Interviewer: The target is a phage head-tail connector protein from Eubacteriales: MELQERVKIRLSDEEVIPKDNELAEYITTATDRINLRIGTAELPECMQSIAVDVAVKLVRRKYYEGIASEGADTLSTSFVANVLAEYESEFEQYLKNANKRVVKFL

The starting design is an antibody Fv: VH: QVQLVQSGAEVKKPGASVKVSCKASGYTFTDYPLHWVRQAPGQGLEWMGRINPKNGDTKYAPRLQDRVTMTRDTSTSTVYMELSSLRSEDTAVYYCARDSGYSPSNKDVWGQGTTVTVSS VL: DVVMTQSPLSLPVTLGQPASISCKSSQSLVNDLGYNLLNWFQQRPGQSPRRLIYKASNRDSGVPDRFSGSGSGTDFTLKISRVEAEDVGVYYCMQSLHGRRTFGQGTRLEIK

Predicted structure:
């Protein structure tokens, strides 16, 4: 299932109705920042649920904080970093397992 | 300007159904959920449910979920609330209300109310 | 279901004096982003309800600054610093956590 559809399912009980292009931007932001944090070029399958969680939170915070839908300030670096901080232990565990996987694959 | 205009008063017998309309204007209809709230004479407000006008998804109050149906017509920017198997305790004013969200520029918007009287 | 309990249910007030209405919920109204999803509505005689306060403490557009909301979790308060004749009506708190809404019983404010 595509990440955008997973986010829509999570938001189906919410009062916010995101536009499709905004949702795609939030998913790209979540994916890019996770890849940067864990050093990957593509989002690993085990990180897809985290990417969905992050995107859902970005959409919901825009709604609850009343942020205008346009402009670079919509997704400030500190805002996204604060959301990602909730998953730091998962990122650390991924990096530890990546070292073990390199040994196993050889 | 943002406006919600409801259909006129109705008098019904017990066991019948009623369908109330709420026509929206002055904003993008599919961007905001619409809620239905009713108020029996001399009583407080009771939330009945809401509809997402973009896709038609609904959520209903558990007390009413077996009897209430909400639909919308995007071509006319109109939401409908139908209540079946009417009882005398369903006598109330029925309001539609837009979920204005939390932007400082959005105004809270309610329809004028529709009186439904259920009497034998 | 989240139960919302208001007190008092009847509130006679002298013009120009402050008024305070309490609202308690049966469970925390804090969502996973840390916002208190508590709203206050005013219904003047013969009119549709009007939102005064959202997210516990934010005034809606056009609401006079004599109205203020406070509280968090399960305990919330609406205050009117100086009651005016136009403030007569019924005040409702409403929770909006998880997309289902419930209202308090209402508090009737009257000028004595």
């Amino acid at each position: 299932m595509e990440l955008q559809e997973r986010v829509k399912i999570r938001l189906s009980d919410e009062e916010v109705i995101p536009k499709d292009n905004e949702l795609a931007e939030y998913i790209t932001t979540a994916t890019d920042r996770i890849n940067l944090r864990i050093g990957t070029a593509e989002l690993p399958e085990c990180m897809q649920s985290i990417a969905v969680d992050v995107a859902v939170k970005l959409v919901r915070r825009k709604y609850y904080e009343g942020i205008a839908s346009e402009g670079a300030d919509t997704l400030s670096t500190s805002f996204v970093a604060n959301v990602l901080a909730e998953y730091e232990s998962e990122f650390e565990q991924y990096l530890k397992n990546a070292n073990k996987r390199v040994v196993k694959f050889l | 300007q943002v406006q919600l205009v409801q259909s006129g008063a109705e008098v019904k017998k017990p066991g019948a159904s009623v369908k109330v309309s709420c026509k929206a204007s002055g904003y993008t209809f599919t961007d905001y959920p619409l809620h239905w709230v009713r108020q029996a004479p001399g009583q407080g407000l009771e939330w009945m449910g809401r509809i997402n006008p973009k896709n038609g998804d609904t959520k209903y109050a558990p007390r009413l979920q077996d009897r209430v149906t909400m639909t919308r017509d995007t071509s006319t920017s109109t939401v409908y609330m139908e209540l079946s198997s009417l009882r005398s305790e369903d006598t109330a004013v029925y309001y539609c209300a837009r979920d204005s969200g939390y932007s400082p520029s959005n105004k809270d918007v309610w329809g004028q109310g529709t009186t439904v009287t259920v009497s034998s | 279901d989240v139960v919302m309990t208001q007190s008092p249910l009847s509130l006679p007030v002298t013009l120009g004096q402050p008024a305070s209405i309490s609202c308690k919920s049966s469970q925390s109204l804090v969502n996973d982003l840390g916002y208190n999803l508590l709203n206050w509505f005013q219904q003047r005689p013969g009119q549709s309800p009007r939102r005064l306060i959202y997210k516990a403490s934010n005034r809606d557009s056009g609401v006079p600054d004599r109205f203020s909301g406070s509280g968090s979790g399960t305990d919330f308060t609406l205050k009117i610093s100086r009651v005016e004749a136009e403030d007569v009506g019924v005040y409702y708190c409403m929770q909006s956590l998880h997309g289902r809404r419930t209202f308090g019983q209402g508090t009737r404010l009257e000028i004595k």

How does it sit on the target?

Designer: The structures and binding effects are all computed, and none has been checked by experiment. H: and L: mark the antibody's heavy and light chains, unprefixed residues belong to the target, and numbering is sequential along each chain.

The heavy chain lies along a largely acidic stretch from Ser12 to Pro18. H:Pro33, H:Asn52 and H:Lys54 gather around Ile17, while H:Lys59 pairs with Asp13 and L:Arg101 with Glu15. The light chain's CDR-L1 covers a helical patch from Lys57 to Glu65.

Interviewer: What does the substitution H:D99N do?

Designer: H:Asp99, in CDR-H3, hydrogen-bonds to Tyr63 and lies against Glu15, which shares its negative charge. With asparagine, computed binding goes up sharply, and this variant becomes the working design. H:Asn99 makes no consistent target contact, so the gain probably comes from relieving charge repulsion.

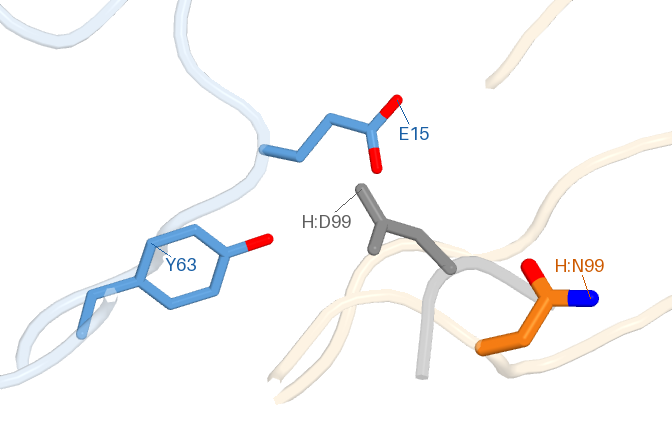
H:D99N is shown near Glu15 and Tyr63, with the old side chain gray, the new one orange and target residues blue. Throughout, dashed lines are the polar contacts of just the one model drawn; a bond that most other predictions lack is treated as absent in the text.

Interviewer: And H:Y102G, in the same loop?

Designer: H:Tyr102 rests against Tyr63 and Tyr64. Computed binding is about the same without its side chain, and the working design keeps tyrosine. Glycine only grazes Tyr64, and contacts with Ser12 and Gly66 are lost elsewhere, but H:Ser100 now meets Tyr63 and L:Leu33 reaches Phe79, which may compensate.

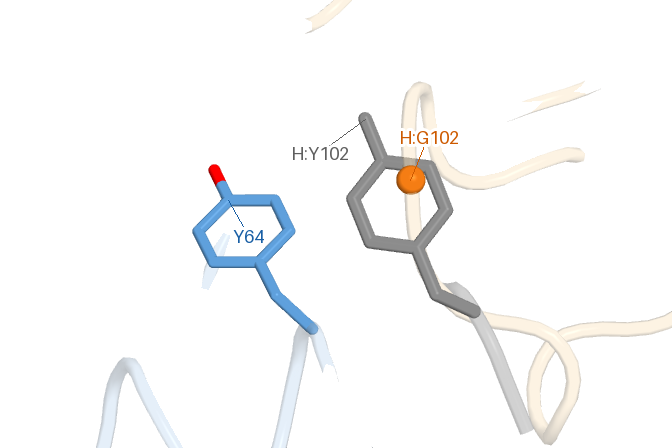
H:Y102G is shown beside Tyr64, with the old binder laid onto the new pose.

Interviewer: How does H:N52L fare?

Designer: H:Asn52, in CDR-H2, sits against Ile17. The leucine variant is a far poorer predicted binder. Leucine still touches Ile17, while H:Tyr102 loses Tyr63 and L:Gly99 gains a backbone hydrogen bond with Asp13. That hardly explains so large a drop, though asparagine's smaller, polar side chain may fit this spot better.

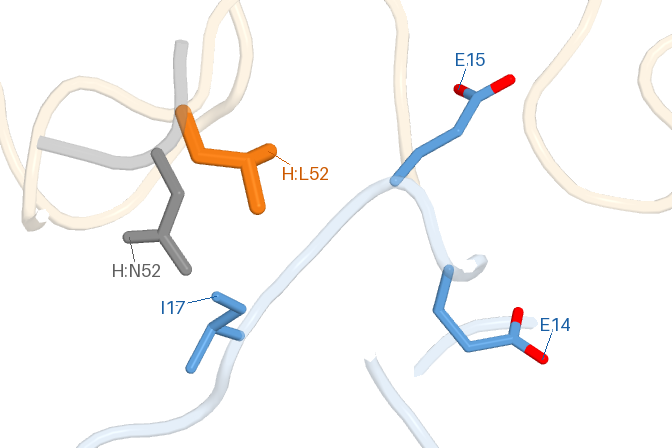
H:N52L is shown with Glu14, Glu15 and Ile17.

Interviewer: What about L:L33M?

Designer: In the working design, L:Leu33 of CDR-L1 lies against Arg60, Arg61 and Tyr64. Methionine is predicted to boost binding and is carried forward. It touches the same residues, so the contacts give no clear reason. Its flexible, unbranched chain may settle more easily along the arginines.

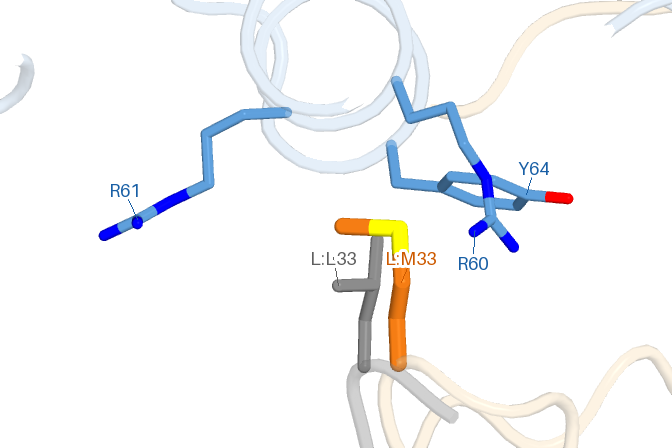
L:L33M is shown against Arg60, Arg61 and Tyr64.

Interviewer: And L:M33W at that position?

Designer: This replaces the methionine lying on Arg60, Arg61 and Tyr64. Computed binding goes down steeply, so methionine stays. The variant has no reliable modeled pose from which to read contacts. Plausibly, the rigid indole is too bulky for this face of the helix.

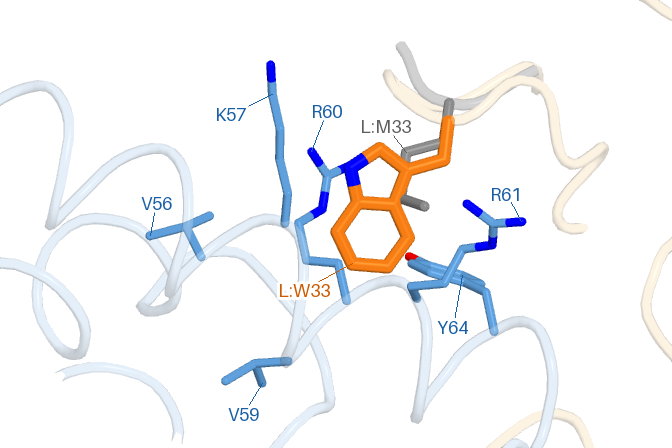
L:M33W is laid onto the earlier design's pose, near Lys57, Arg60, Arg61 and Tyr64.

Interviewer: What happens when H:K54E and L:M33F come together?

Designer: H:Lys54, in CDR-H2, touches Ile17, hydrogen-bonds to the Pro18 backbone and forms a salt bridge with Asp20. L:Met33 has its usual helix contacts. The pair is predicted to diminish binding greatly and is set aside.

H:Glu54 keeps only Ile17. L:Phe33 extends its contacts to Glu65 and Phe79, but L:Tyr35 loses Tyr64 and H:Ser100 loses Glu15. Reversing the charge near Asp20 is a likely cost, and the ring may crowd its neighbors, but their effects cannot be separated.

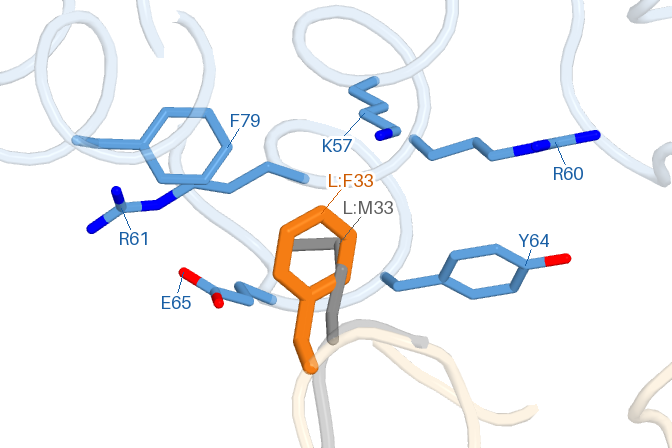
L:M33F is shown with Arg60, Arg61, Tyr64, Glu65 and Phe79, with the old binder laid onto the new pose.

Interviewer: What does H:S100E do?

Designer: H:Ser100, in CDR-H3, touches Glu15 and hydrogen-bonds to it. The variant is a poorer predicted binder, so serine remains. Glutamate still meets Glu15, but the hydrogen bond is gone. Trading a hydroxyl donor for a carboxylate beside another carboxylate is probably unfavorable.

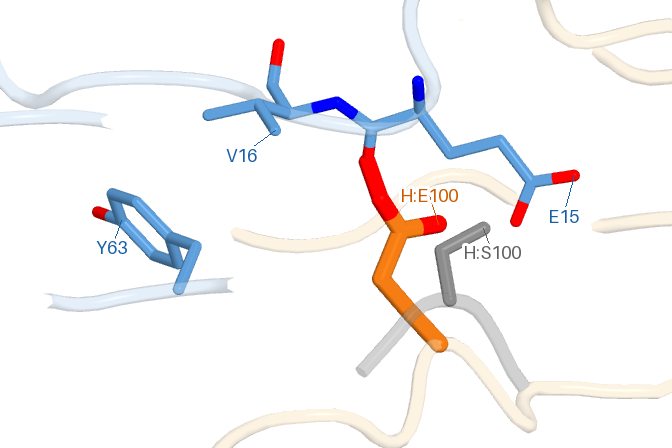
H:S100E is shown with Glu15, Val16 and Tyr63.

Interviewer: And H:P33G combined with H:S100D?

Designer: H:Pro33, in CDR-H1, contacts Glu15 and Ile17, and H:Ser100 bonds to Glu15. Computed binding goes down, and neither substitution is kept. Glycine scarcely reaches Ile17 and aspartate holds no lasting contact, although H:Asn99 gains a hydrogen bond to Tyr63. Lost packing, added negative charge or both could be responsible.

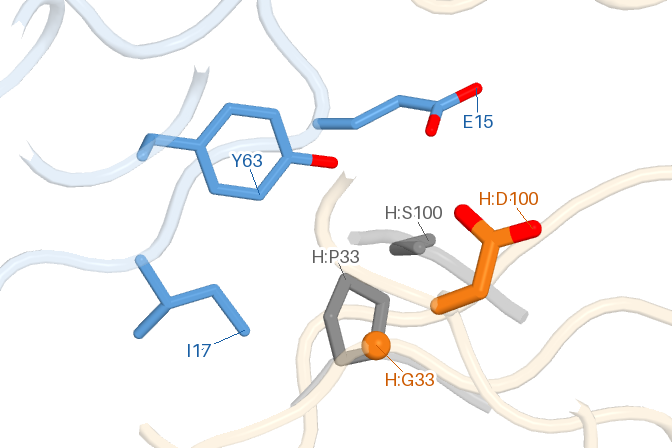
H:P33G and H:S100D are shown with Glu15, Ile17 and Tyr63.

Interviewer: How about H:G101E?

Designer: H:Gly101 only brushes Tyr63. Glutamate here is predicted to diminish binding, so glycine stays. The new carboxylate sits near Glu15, and L:Met33 loses Tyr64. Repulsion probably outweighs the contacts H:Tyr102 gains with Glu15 and Val16.

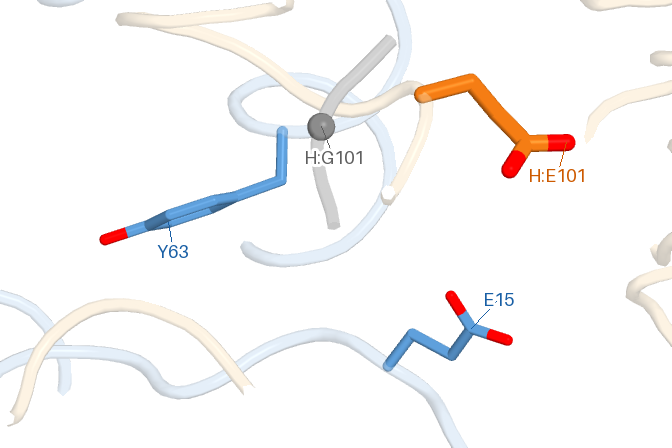
H:G101E is shown near Glu15 and Tyr63.

Interviewer: What comes of L:R101H?

Designer: L:Arg101, in CDR-L3, forms a salt bridge with Glu15. Computed binding holds roughly steady, and the working design retains arginine. Histidine leans on Glu15 and hydrogen-bonds to it, while H:Ser100 loses its hold there. One polar partner seems able to stand in for another.

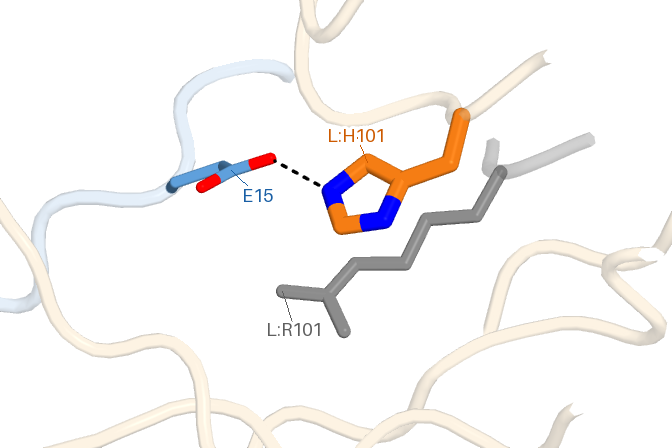
L:R101H is shown beside Glu15.

Interviewer: And H:Y102N?

Designer: This removes the ring resting on Tyr63 and Tyr64. The result is a poorer predicted binder and is not kept. Asparagine retains Tyr64, H:Ser103 bonds to the Tyr63 backbone, and H:Pro104 meets Gly66. Since glycine is tolerated here, losing the ring is not a sufficient explanation. Partly burying an amide without a bonding partner may be the cost.

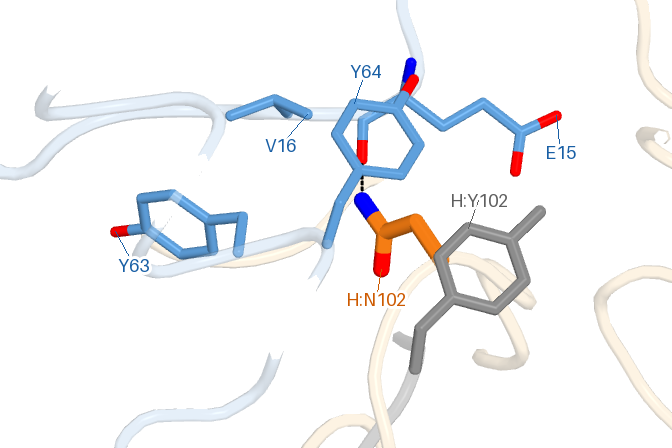
H:Y102N is shown with Glu15, Val16, Tyr63 and Tyr64.

Interviewer: What about H:K54Y together with H:Y102W?

Designer: The lysine engages Ile17, Pro18 and Asp20, and the tyrosine Tyr63 and Tyr64. Computed binding goes down a long way, leaving the working design unchanged. H:Tyr54 lies on Lys19 instead, and H:Trp102 keeps only Tyr64. H:His35 gains contact with Glu15 as H:Pro33 loses it, and L:Met33 leaves Tyr64. Both variants lacking H:Lys54 fare badly, suggesting that its polar bonds matter, but neither changes it alone.

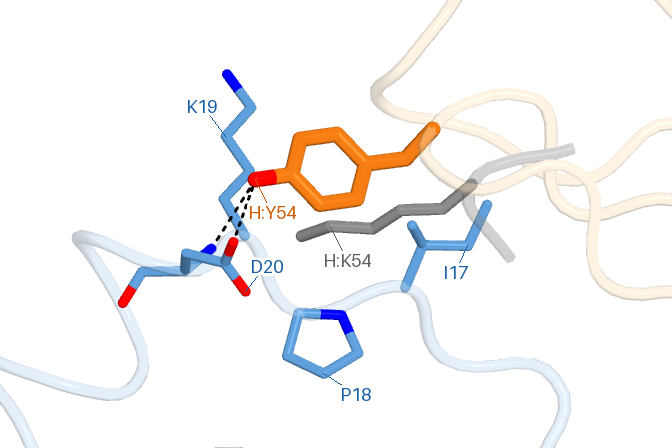
H:K54Y is shown with Ile17, Pro18, Lys19 and Asp20.

Interviewer: How does L:Y35W fare?

Designer: L:Tyr35, in CDR-L1, lies against Tyr64 and Glu65 and hydrogen-bonds to the latter. Tryptophan is predicted to diminish binding, so tyrosine stays. The new ring contacts Arg60 and Tyr64, and the pose shifts. The heavy chain gains contacts with Glu14 and Ile17, but H:Tyr102, L:Met33 and L:Lys55 lose theirs with Tyr64. The larger ring may lever its neighbors off the helix.

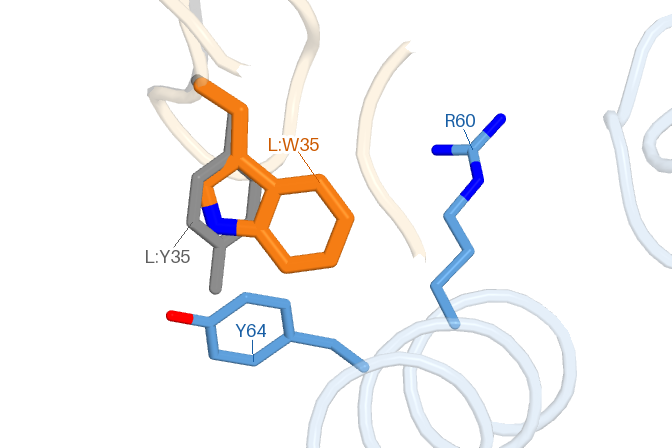
L:Y35W is shown with Arg60 and Tyr64, with the old binder laid onto the new pose.

Interviewer: What does H:P53A change?

Designer: H:Pro53, in CDR-H2, makes only glancing contact with Ile17. Computed binding is essentially unchanged, and proline is retained. Alanine is just as peripheral, which probably explains the tolerance, even though L:Tyr35 loses its packing against Glu65.

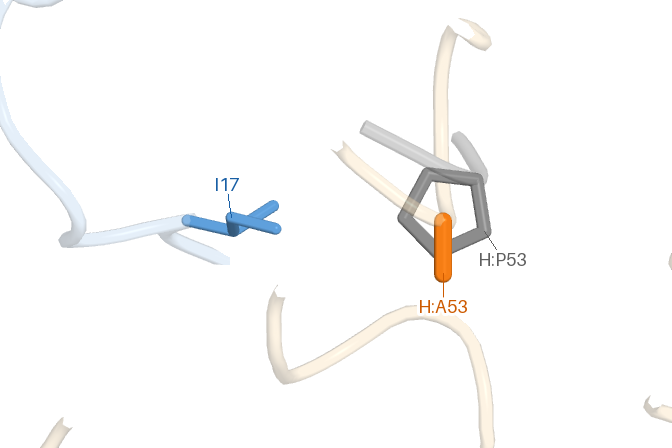
H:P53A is shown near Ile17.

Interviewer: And H:T30I with H:Y32I?

Designer: Both of these CDR-H1 residues just skim Ile17. The variant is a poorer predicted binder and is dropped. The isoleucines also barely reach Ile17, so they offer little hydrophobic packing. H:Pro53 gains Ile17 and H:Tyr102 gains Glu15, while H:Ser100 loses Glu15. These shifts point to no clear cause.

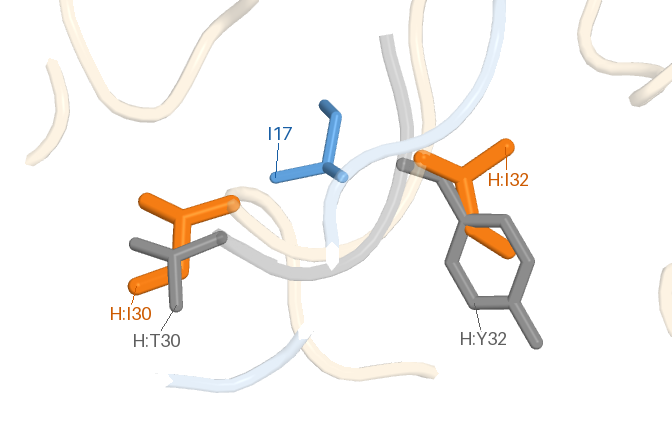
H:T30I and H:Y32I are shown near Ile17.

Interviewer: What happens with H:P33L and L:M33L?

Designer: H:Pro33 touches Glu15 and Ile17, while L:Met33 touches Arg60, Arg61 and Tyr64. Computed binding goes up, and this becomes the working design.

H:Leu33 spans Asp13, Glu14, Glu15 and Ile17 and forms a backbone-to-backbone hydrogen bond with Glu15. H:Asp31 makes another with Ile17, H:Tyr32 meets Val16, and H:Arg50 pairs with Asp13, though H:Ser100 loses Glu15. The restored L:Leu33 lies on Lys57, Arg60 and Arg61.

Unlike proline, leucine has a backbone NH to donate, which may help CDR-H1 pair with the target loop. Given methionine's earlier advantage in the light chain, H:P33L may drive the gain, but no variant isolates it.

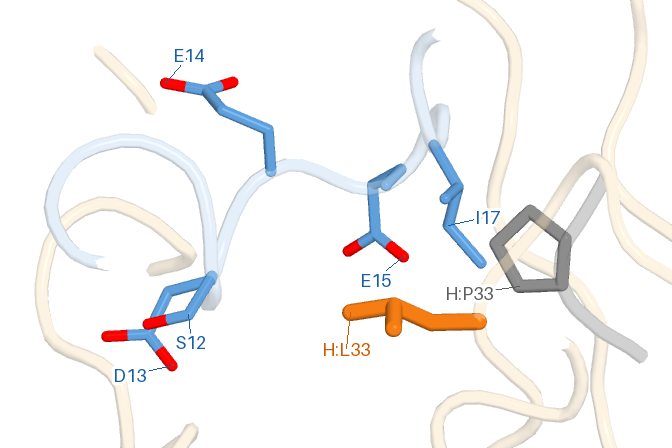
H:P33L is shown with Ser12, Asp13, Glu14, Glu15 and Ile17.

Interviewer: What about L:Y35H?

Designer: In this working design, L:Tyr35 touches only Tyr64. Histidine leaves computed binding about level, so tyrosine remains. The smaller ring contacts Tyr64 and Glu65 and hydrogen-bonds to Glu65. It apparently fits where tryptophan struggles.

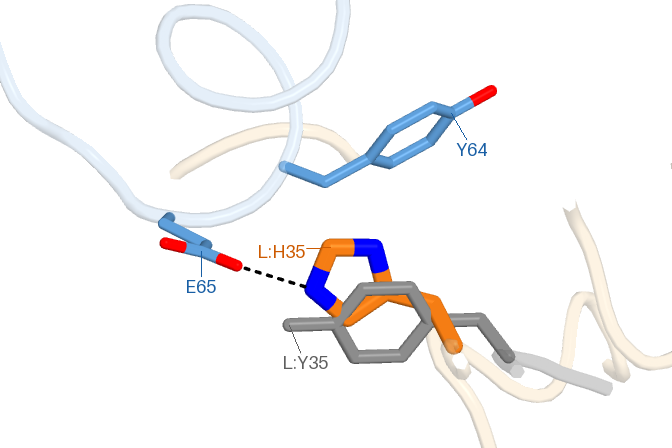
L:Y35H is shown with Tyr64 and Glu65.

Interviewer: Which design comes out best overall?

Designer: The one carrying H:D99N and H:P33L, with L:Leu33 as at the start. It is a far better predicted binder than the starting design, with moderate confidence in its modeled interface.

Its sequence is: VH: QVQLVQSGAEVKKPGASVKVSCKASGYTFTDYLLHWVRQAPGQGLEWMGRINPKNGDTKYAPRLQDRVTMTRDTSTSTVYMELSSLRSEDTAVYYCARNSGYSPSNKDVWGQGTTVTVSS VL: DVVMTQSPLSLPVTLGQPASISCKSSQSLVNDLGYNLLNWFQQRPGQSPRRLIYKASNRDSGVPDRFSGSGSGTDFTLKISRVEAEDVGVYYCMQSLHGRRTFGQGTRLEIK

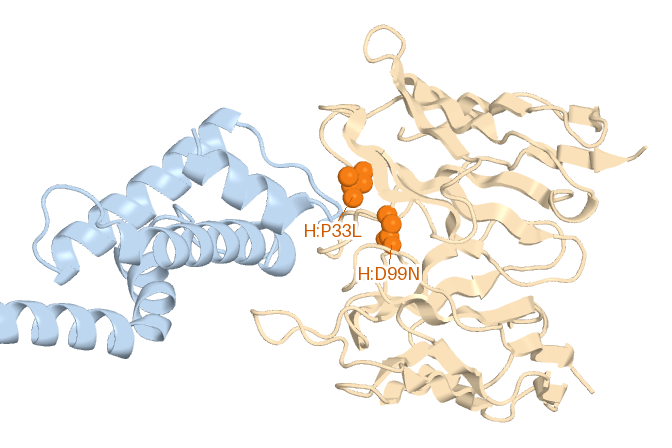
The whole final complex is shown with the target pale blue, the binder pale orange and the side chains from H:D99N and H:P33L as orange spheres.

Interviewer: So what does this target want from a binder?

Designer: Along the acidic loop, the predictions favor neutral or positive partners. Around Glu15, that means H:Asn99 and a hydrogen-bond donor such as L:Arg101, where histidine also serves. H:Arg50 and H:Lys59 supply positive charge for Asp13, and H:Lys54 does so for Asp20. The favored design also has the small, polar H:Asn52 beside Ile17, and H:Leu33 offering both packing and a backbone bond.

On the helix, the predictions favor leucine or methionine at L:33, against Arg60 and Arg61, and tyrosine or histidine at L:35, against Tyr64. They tolerate alanine at H:53 and glycine at H:102, without gain.

They disfavor acidic side chains from H:99 to H:101, leucine at H:52, asparagine at H:102, and tryptophan at L:33 or L:35. Replacing H:Lys54 also looks risky, though that evidence comes only from paired substitutions.